The target was the histidine utilization protein HutD from Rhodanobacteraceae.

Target sequence: MSTAGRILRADELQAVPWRNGQGITRELAVMPPGAGADDFLWRVSLADVVGAAPFSRFPGVDRTIVLLDGAGFRMTLDSAQVHELTTPCAPFAFPGEADVAVALAGGPTRDFNLMLRRGRATGEVEVWHDAALRPAPPDLVLLHLVRGQARTPDGDLGPGDSWLPGAEAPGTIRIDGKALAVRVHLAG

Starting minibinder sequence: DDDDDDEEAAEAIRLFLILFSIYTALSRLLRDGSFLSNGERRAIRRAMRAARRLRVAIAERFGFPDPQ

Backbone model:
């Protein structure tokens, strides 16, 4: 089914509070539309975190997390590997099966998350900076503006806005700032 | 009834989000507010603790979903 591209505005995002009271999730996109935790092929979300809490586990899922705002936090994976998620816009990939403990480095954080069903979808989060007018790559599923402004075929983005390209031929984009680009390939 | 439970749950989410927003805003004020007196900082921290306690209690009582 072909769909037109669209803009998802920051103030249109639905916040889902966490059971532990330490954060909220805002889903930006999920494939197929309306899919839940057990049947999505890929999912993109934002999290606001105000207190330390362990990550939920997602068996069979490959994850990428990106710090967008705040001092960040230390991730301890499986009681062994330590990763400092303290550099903004520096993607970190890890398996959804990992037992992740969190220690905030400072105050609240905002984080960007990509989840991919292992064996069904592959992809990555790329960091795009000030870029001349360029064609959107055909595997781009979401462009999220972090800072500055961007022009897309479906409208302009301000910080926190996202562009979801349509299924038709890709248009051109221009970024005056910094954005995250999610590129995804489905298997089969 | 079912309508009352749904409305109560929606109100709980709205209250949680208000308290979350207050906590976040006050945390940023402490970080950025070099002009604040020690008394003002203490008052802000008290308000943050109260907002945290209430939002955690609401999240537990109404069984909000696990993260993500």
């Amino acid at each position: 089914m072909s769909t037109a591209g669209r803009i998802l505005r920051a103030d249109e995002l639905q916040a889902v509070p966490w059971r532990n009271g330490q954060g909220i999730t805002r889903e930006l996109a999920v494939m197929p539309p309306g899919a839940g935790a057990d049947d999505f092929l890929w999912r993109v979300s934002l999290a606001d975190v105000v207190g330390a809490a362990p990550f939920s586990r997602f068996p069979g899922v490959d994850r990428t997390i990106v710090l967008l705002d705040g001092a960040g936090f230390r991730m301890t994976l499986d009681s062994a590997q330590v990763h400092e998620l303290t550099t903004p816009c520096a993607p970190f990939a890890f398996p959804g099966e990992a037992d992740v403990a969190v220690a905030l480095a400072g105050g609240p954080t905002r984080d960007f998350n990509l989840m991919l069903r292992r064996g069904r979808a592959t992809g990555e989060v790329e960091v795009w900076h000030d870029a001349a007018l360029r064609p959107a790559p055909p595997d781009l599923v979401l462009l999220h503006l972090v800072r500055g402004q961007a022009r897309t075929p479906d409208g302009d983005l301000g910080p926190g806005d996202s562009w979801l390209p349509g299924a038709e031929a890709p248009g051109t984009i221009r970024i005056d700032g910094k954005a995250l680009a999610v590129r995804v390939h489905l298997a089969g | 009834d079912d309508d009352d439970d749904d409305e109560e749950a929606a109100e709980a989410i709205r209250l949680f989000l208000i308290l979350f927003s207050i906590y976040t805003a006050l945390s940023r004020l402490l970080r950025d507010g070099s002009f604040l007196s020690n008394g003002e900082r203490r008052a802000i921290r008290r308000a943050m603790r109260a907002a945290r306690r209430l939002r955690v209690a609401i999240a537990e009582r109404f069984g909000f979903p696990d993260p993500q």

All structures and outcomes described here were predicted by computation, and no binding measurements were involved.

The first trial combined Phe20Leu and Phe64His. Phe20, in the binder's first helix, had rested on the target's Gly23, Ile24, Asp48 and Val50. Phe64, in the binder's C-terminal tail, had touched target Pro17 and hydrogen-bonded through its backbone to Arg19. The calculation disfavored the pair, and the starting sequence remained the working design. Leu20 reached only Ile24 and Val50, probably covering this surface less well than a flat ring. His64 moved onto target Val16 and made backbone bonds with Pro17 and Arg19, while the binder's Pro65 and Asp66 lost their polar links to Arg19.

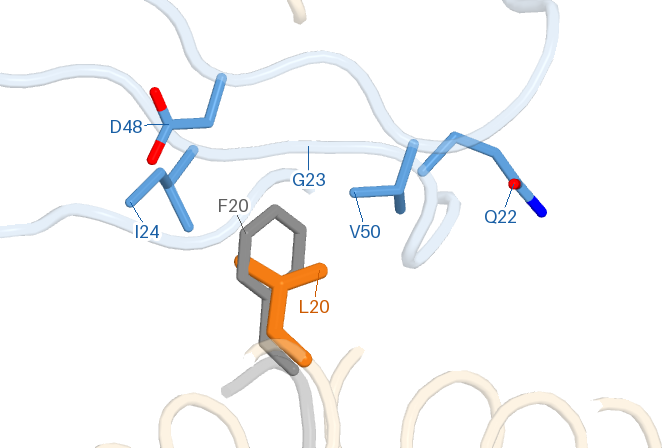
Phe20Leu beside target Gly23, Ile24, Asp48 and Val50, with the old side chain gray, the new one orange and target residues blue. In every panel, a dashed line is a polar contact in that particular model; some don't hold up in repeat predictions, and the text doesn't count them.

Asp66Asn and Gln68Asn came next, both in the tail. Asp66 had formed a salt bridge with target Arg19, and Gln68 had hydrogen-bonded to Arg43 while lying against Phe58 and Met115. This variant was disfavored and set aside. Asn66 made a backbone bond to target Ser56 in place of the bridge, and Asn68 packed only on Trp18. One methylene shorter than glutamine, asparagine may have lacked the reach needed at position 68.

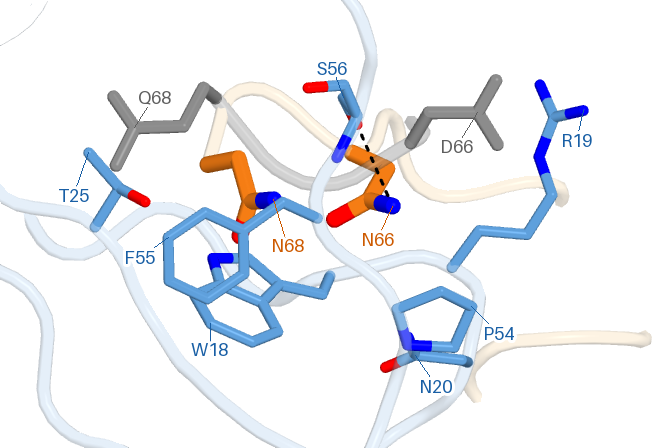
Asp66Asn and Gln68Asn near target Trp18, Arg19, Thr25 and Ser56.

The third trial paired Arg28Glu with Phe64Tyr. Arg28, in the first helix, had only grazed target Asp69, while Phe64 had sat on Pro17. The calculation showed no preference, so neither edit was kept. Glu28 made no lasting contact, and Tyr64 packed on target Pro17 and Trp18. Retaining a six-membered aromatic ring plausibly preserved the fit against the proline.

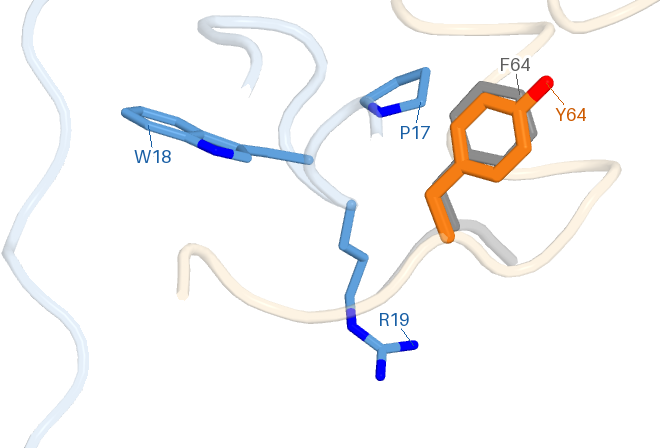
Phe64Tyr beside target Pro17, Trp18 and Arg19.

Ile13Trp and Pro67Trp placed tryptophans in the first helix and the tail. Ile13 had touched target Pro17, and Pro67 had lain on Trp18 with a backbone hydrogen bond to Ser56. Strongly disfavored by the calculation, the variant was dropped. Trp13 spread onto target Val16 as well as Pro17, and Trp67 still met Trp18 but lost the Ser56 bond. The binder's Leu17 also came off target Ile24, suggesting that one or both large rings had displaced the binder.

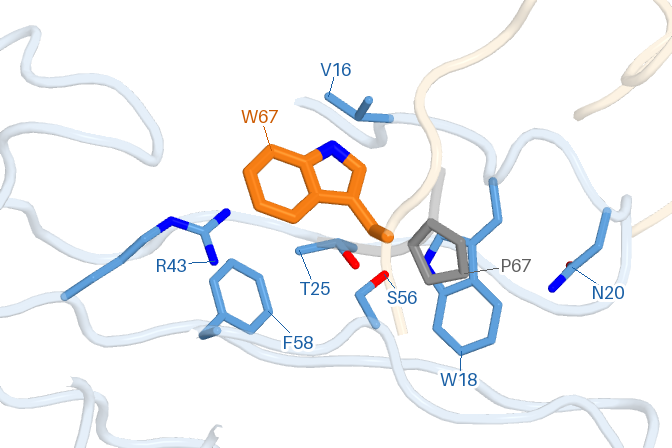
Pro67Trp among target Val16, Trp18, Ser56 and Phe58.

In the fifth trial, Glu60Lys accompanied Asp66Leu. Glu60, in the second helix, had brushed target Arg19, the salt-bridge partner of Asp66. The pair was neither favored nor disfavored, and the working design stood. Lys60 remained marginal, and Leu66 packed against Arg19. The bridge therefore seemed dispensable, perhaps because leucine could lie along the nonpolar part of the arginine.

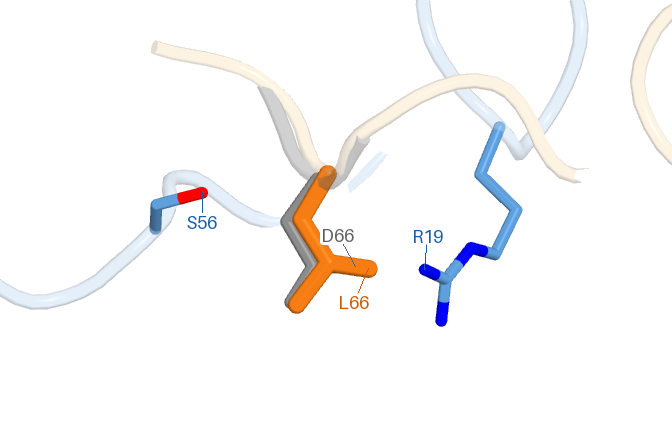
Asp66Leu near target Arg19 and Ser56.

Tyr23His and Leu54Arg altered one position in each helix. Tyr23 had leaned on target Val50, whereas Leu54 had no persistent contact with the target. The calculation favored this variant, which became the working design. His23 still met Val50, Arg54 stayed clear of the target, and the binder's Arg52 gained packing on target Gln22. The smaller ring or the more polar helix surface may have helped, but the contacts did not reveal which.

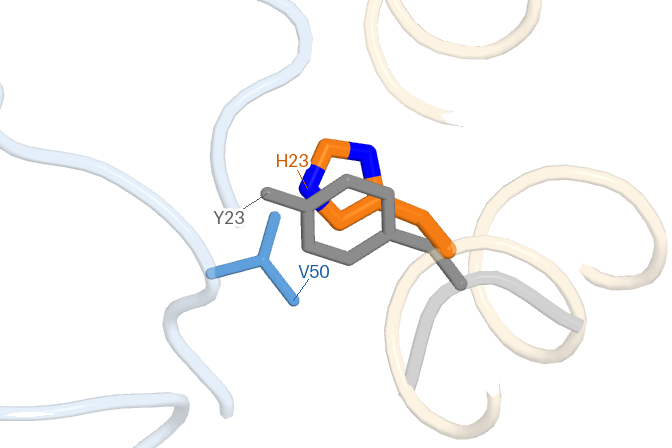
Tyr23His beside target Val50.

The seventh trial introduced Arg52Ala and Asp66Glu. From the second helix, Arg52 had hydrogen-bonded to the backbone of target Asn20 and had both bonded to and packed on Gln22. Asp66 had still been paired with Arg19. The calculation was indifferent, and the edits were not adopted. Ala52 lost its hold on the target, and Glu66 touched Arg19 without a salt bridge. These polar links, probably in competition with water, appeared to contribute little.

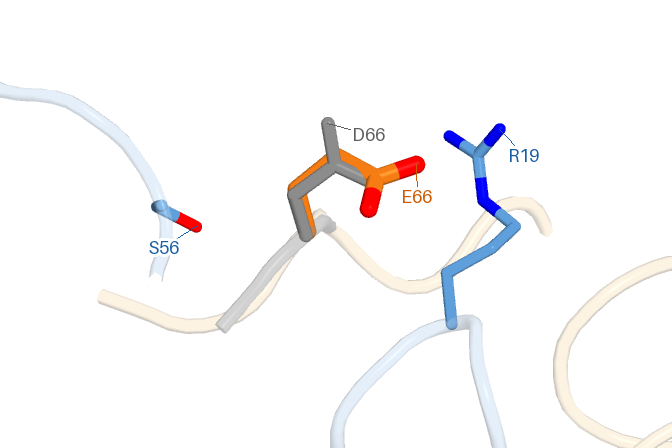
Asp66Glu near target Arg19 and Ser56.

Phe16His was then tried with Gln68Phe. Phe16, in the first helix, had covered target Pro17, Gly21 and Ile24. In the working design, Gln68 had rested on target Thr25 and bonded through its backbone to Arg43. The result was about even, leaving the working design unchanged. His16 kept only Pro17, while Phe68 retained the Arg43 bond and packed on target Gly36, Ala37, Phe40, Arg43 and Phe58. A gain at this largely nonpolar patch may have offset a loss in the helix.

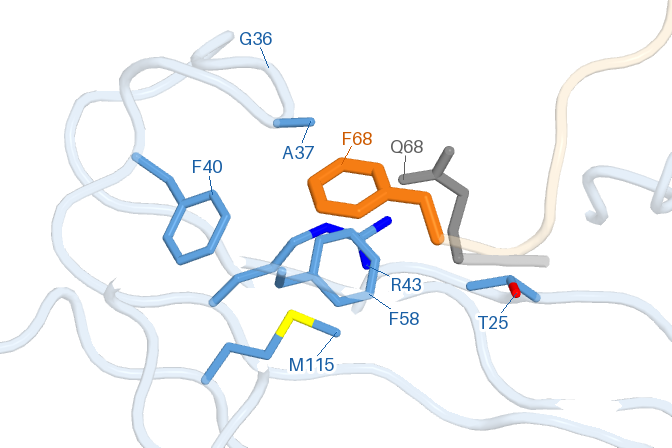
Gln68Phe among target Gly36, Ala37, Phe40, Arg43 and Phe58.

The ninth trial made His23Tyr and Arg52His. His23 had contacted target Val50, and Arg52 had engaged Asn20 and Gln22. The combination was disfavored by the calculation and discarded. Tyr23 still touched Val50, His52 packed on Gln22 without hydrogen bonds, and the binder's Gln68 left target Thr25. Since alanine had been tolerated at position 52, the returning tyrosine was a plausible cause, although neither edit was tested alone.

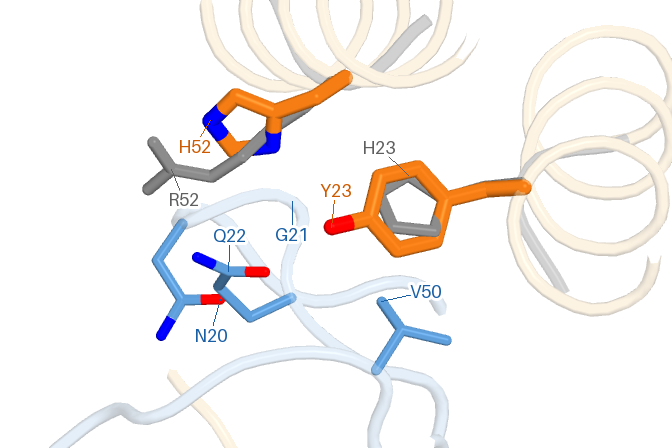
His23Tyr and Arg52His near target Asn20, Gln22 and Val50.

Leu17Ile and Pro67Glu followed. Leu17, in the first helix, had packed on target Ala15 and Ile24, while Pro67 had contacted Trp18 and Ser56. The calculation leaned neither way, and both edits were left behind. Ile17 touched only Ala15. Glu67 kept the proline's contacts, added hydrogen bonds to Ser56 and formed a salt bridge with target Arg63. These additions were either worth little or balanced by the lost Ile24 contact.

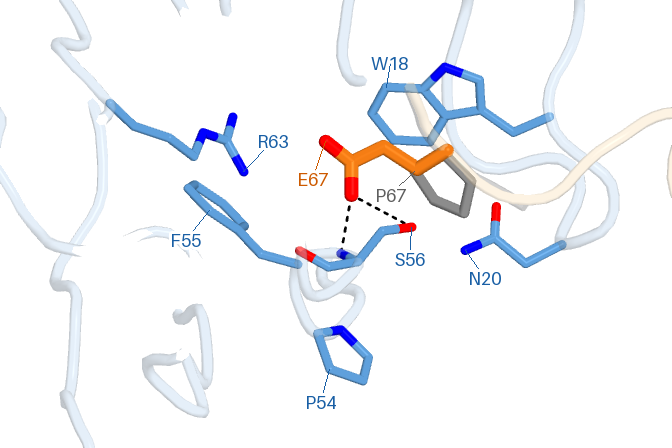
Pro67Glu near target Trp18, Ser56 and Arg63.

Pro67Thr and Gln68Asn changed the last two residues of the tail, which had touched target Trp18 and Ser56, and Thr25 and Arg43, respectively. The calculation disfavored them, so the working design was retained. Thr67 reproduced the proline's contacts, but Asn68 merely skimmed the target and lost the Arg43 bond. As in the second trial, the shorter terminal side chain was the likelier problem.

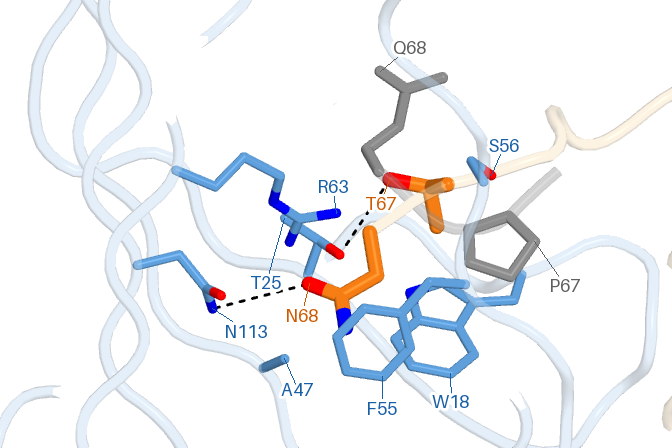
Pro67Thr and Gln68Asn near target Trp18, Thr25, Ser56 and Arg63.

The twelfth trial joined Arg52Lys to Phe64Ile. Arg52 had bonded to target Asn20 and Gln22, and Phe64 had packed on Pro17. This pair was heavily disfavored and was not carried forward. Lys52 hardly reached Gln22. Ile64 moved onto target Val16 and Trp18, with backbone bonds to Pro17 and Arg19, while the binder's Pro65 and Asp66 lost their polar links to Arg19. The shift resembled that seen with His64, suggesting that a phenylalanine-like ring held the tail in register.

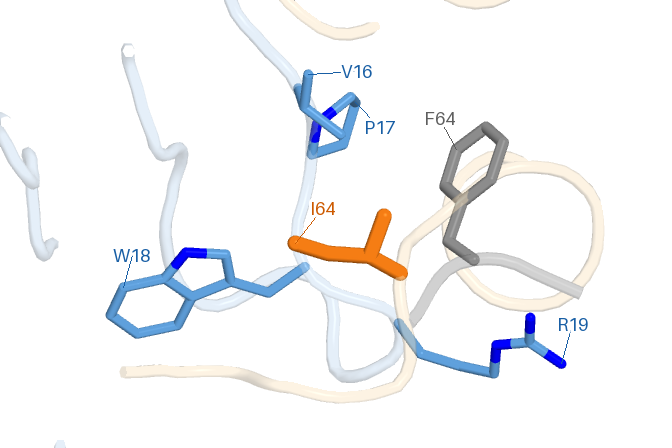
Phe64Ile beside target Val16, Pro17, Trp18 and Arg19.

Val56Ala and Ala59Gln both lay in the second helix. Val56 had lightly touched the target loop from Arg19 to Gly21, and Ala59 had sat against Arg19. The calculation disfavored the variant by a wide margin, and it was abandoned. Ala56 had no stable contact, while Gln59 bonded to the Arg19 backbone and pressed on Asn20 and Gly21. The binder's Phe16 lost target Ile24, and its Arg52 stopped packing on Gln22. The longer glutamine may have wedged the helices away from the target.

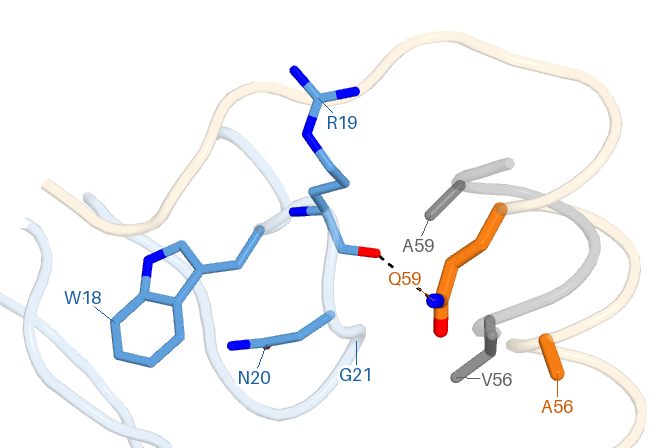
Val56Ala and Ala59Gln along target Trp18, Arg19, Asn20 and Gly21.

Thr24Leu and Ala59Trp enlarged a side chain in each helix. Thr24 had touched target Pro108, and Ala59 had touched Arg19. The edits were strongly disfavored, and neither was kept. Leu24 added target Val50, and Trp59 spread over Pro17, Trp18 and Arg19. Meanwhile, the binder's Pro65 lost target Val16 and its backbone bond to Arg19, and Pro67 lost its bond to Ser56. The tryptophan had probably crowded the tail, again pointing to limited room at position 59.

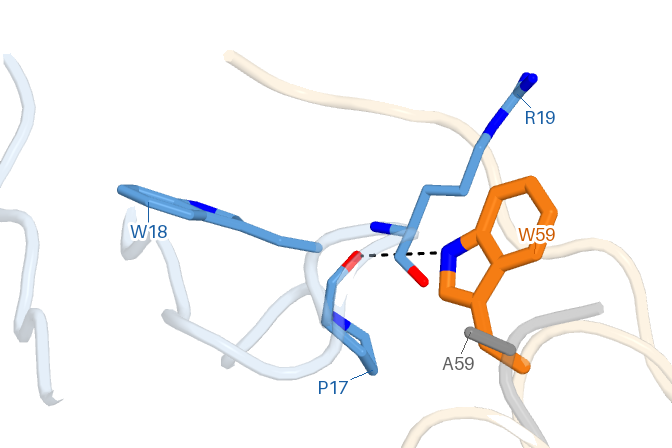
Ala59Trp against target Pro17, Trp18 and Arg19.

The fifteenth trial combined Ser27Ala and Arg55Lys. Ser27, in the first helix, had met target Pro108. Arg55, in the second, had packed on Gly21 and hydrogen-bonded to its backbone. Favored by the calculation, the variant became the working design. Ala27 and Lys55 made the same contacts as their predecessors, leaving the gain unexplained. Alanine's helix-forming tendency and nonpolar fit against proline may have helped, though the lysine could equally have contributed.

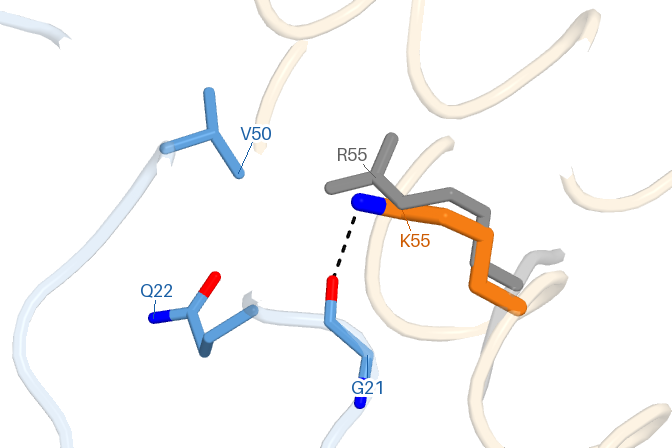
Arg55Lys near target Gly21, Gln22 and Val50.

The best design overall carried Tyr23His, Ser27Ala, Leu54Arg and Arg55Lys. The calculation favored it over the start and predicted its interface with confidence.

Final sequence: DDDDDDEEAAEAIRLFLILFSIHTALARLLRDGSFLSNGERRAIRRAMRAARRRKVAIAERFGFPDPQ

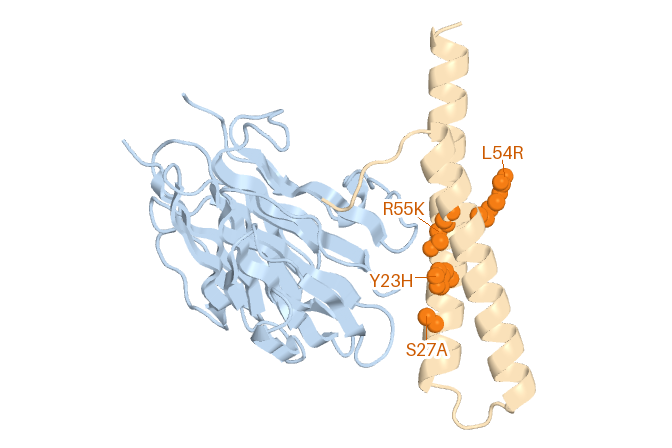
The final complex, with the target pale blue, the binder pale orange and side chains differing from the start as orange spheres.

Because every edit came in a pair, the preferences at single positions remained inferences. In the first helix, the predictions favored keeping nonpolar Ile13, Phe16, Leu17 and Phe20 over the target's Ala15, Pro17, Ile24 and Val50, with histidine at 23 beside Val50 and small residues at 24 and 27 against Pro108. In the second helix, they favored a hydrogen-bond donor such as Lys55 at the target's Gly21 backbone and alanine at 59 against Arg19. The tail did best with phenylalanine or tyrosine at 64 on target Pro17, a residue at 67 that preserved the backbone bond to Ser56, and glutamine or phenylalanine at 68 near Arg43. The polar side-chain contacts of binder residues 52 and 66 appeared optional.

The edits to avoid, according to the predictions, were larger residues at 59, histidine or isoleucine at 64 and asparagine at 68, with less certain warnings against leucine at 20 and tryptophan at 13 or 67. New contacts did not pay when they disturbed the tail's backbone bonds or the first helix's packing on target Ile24.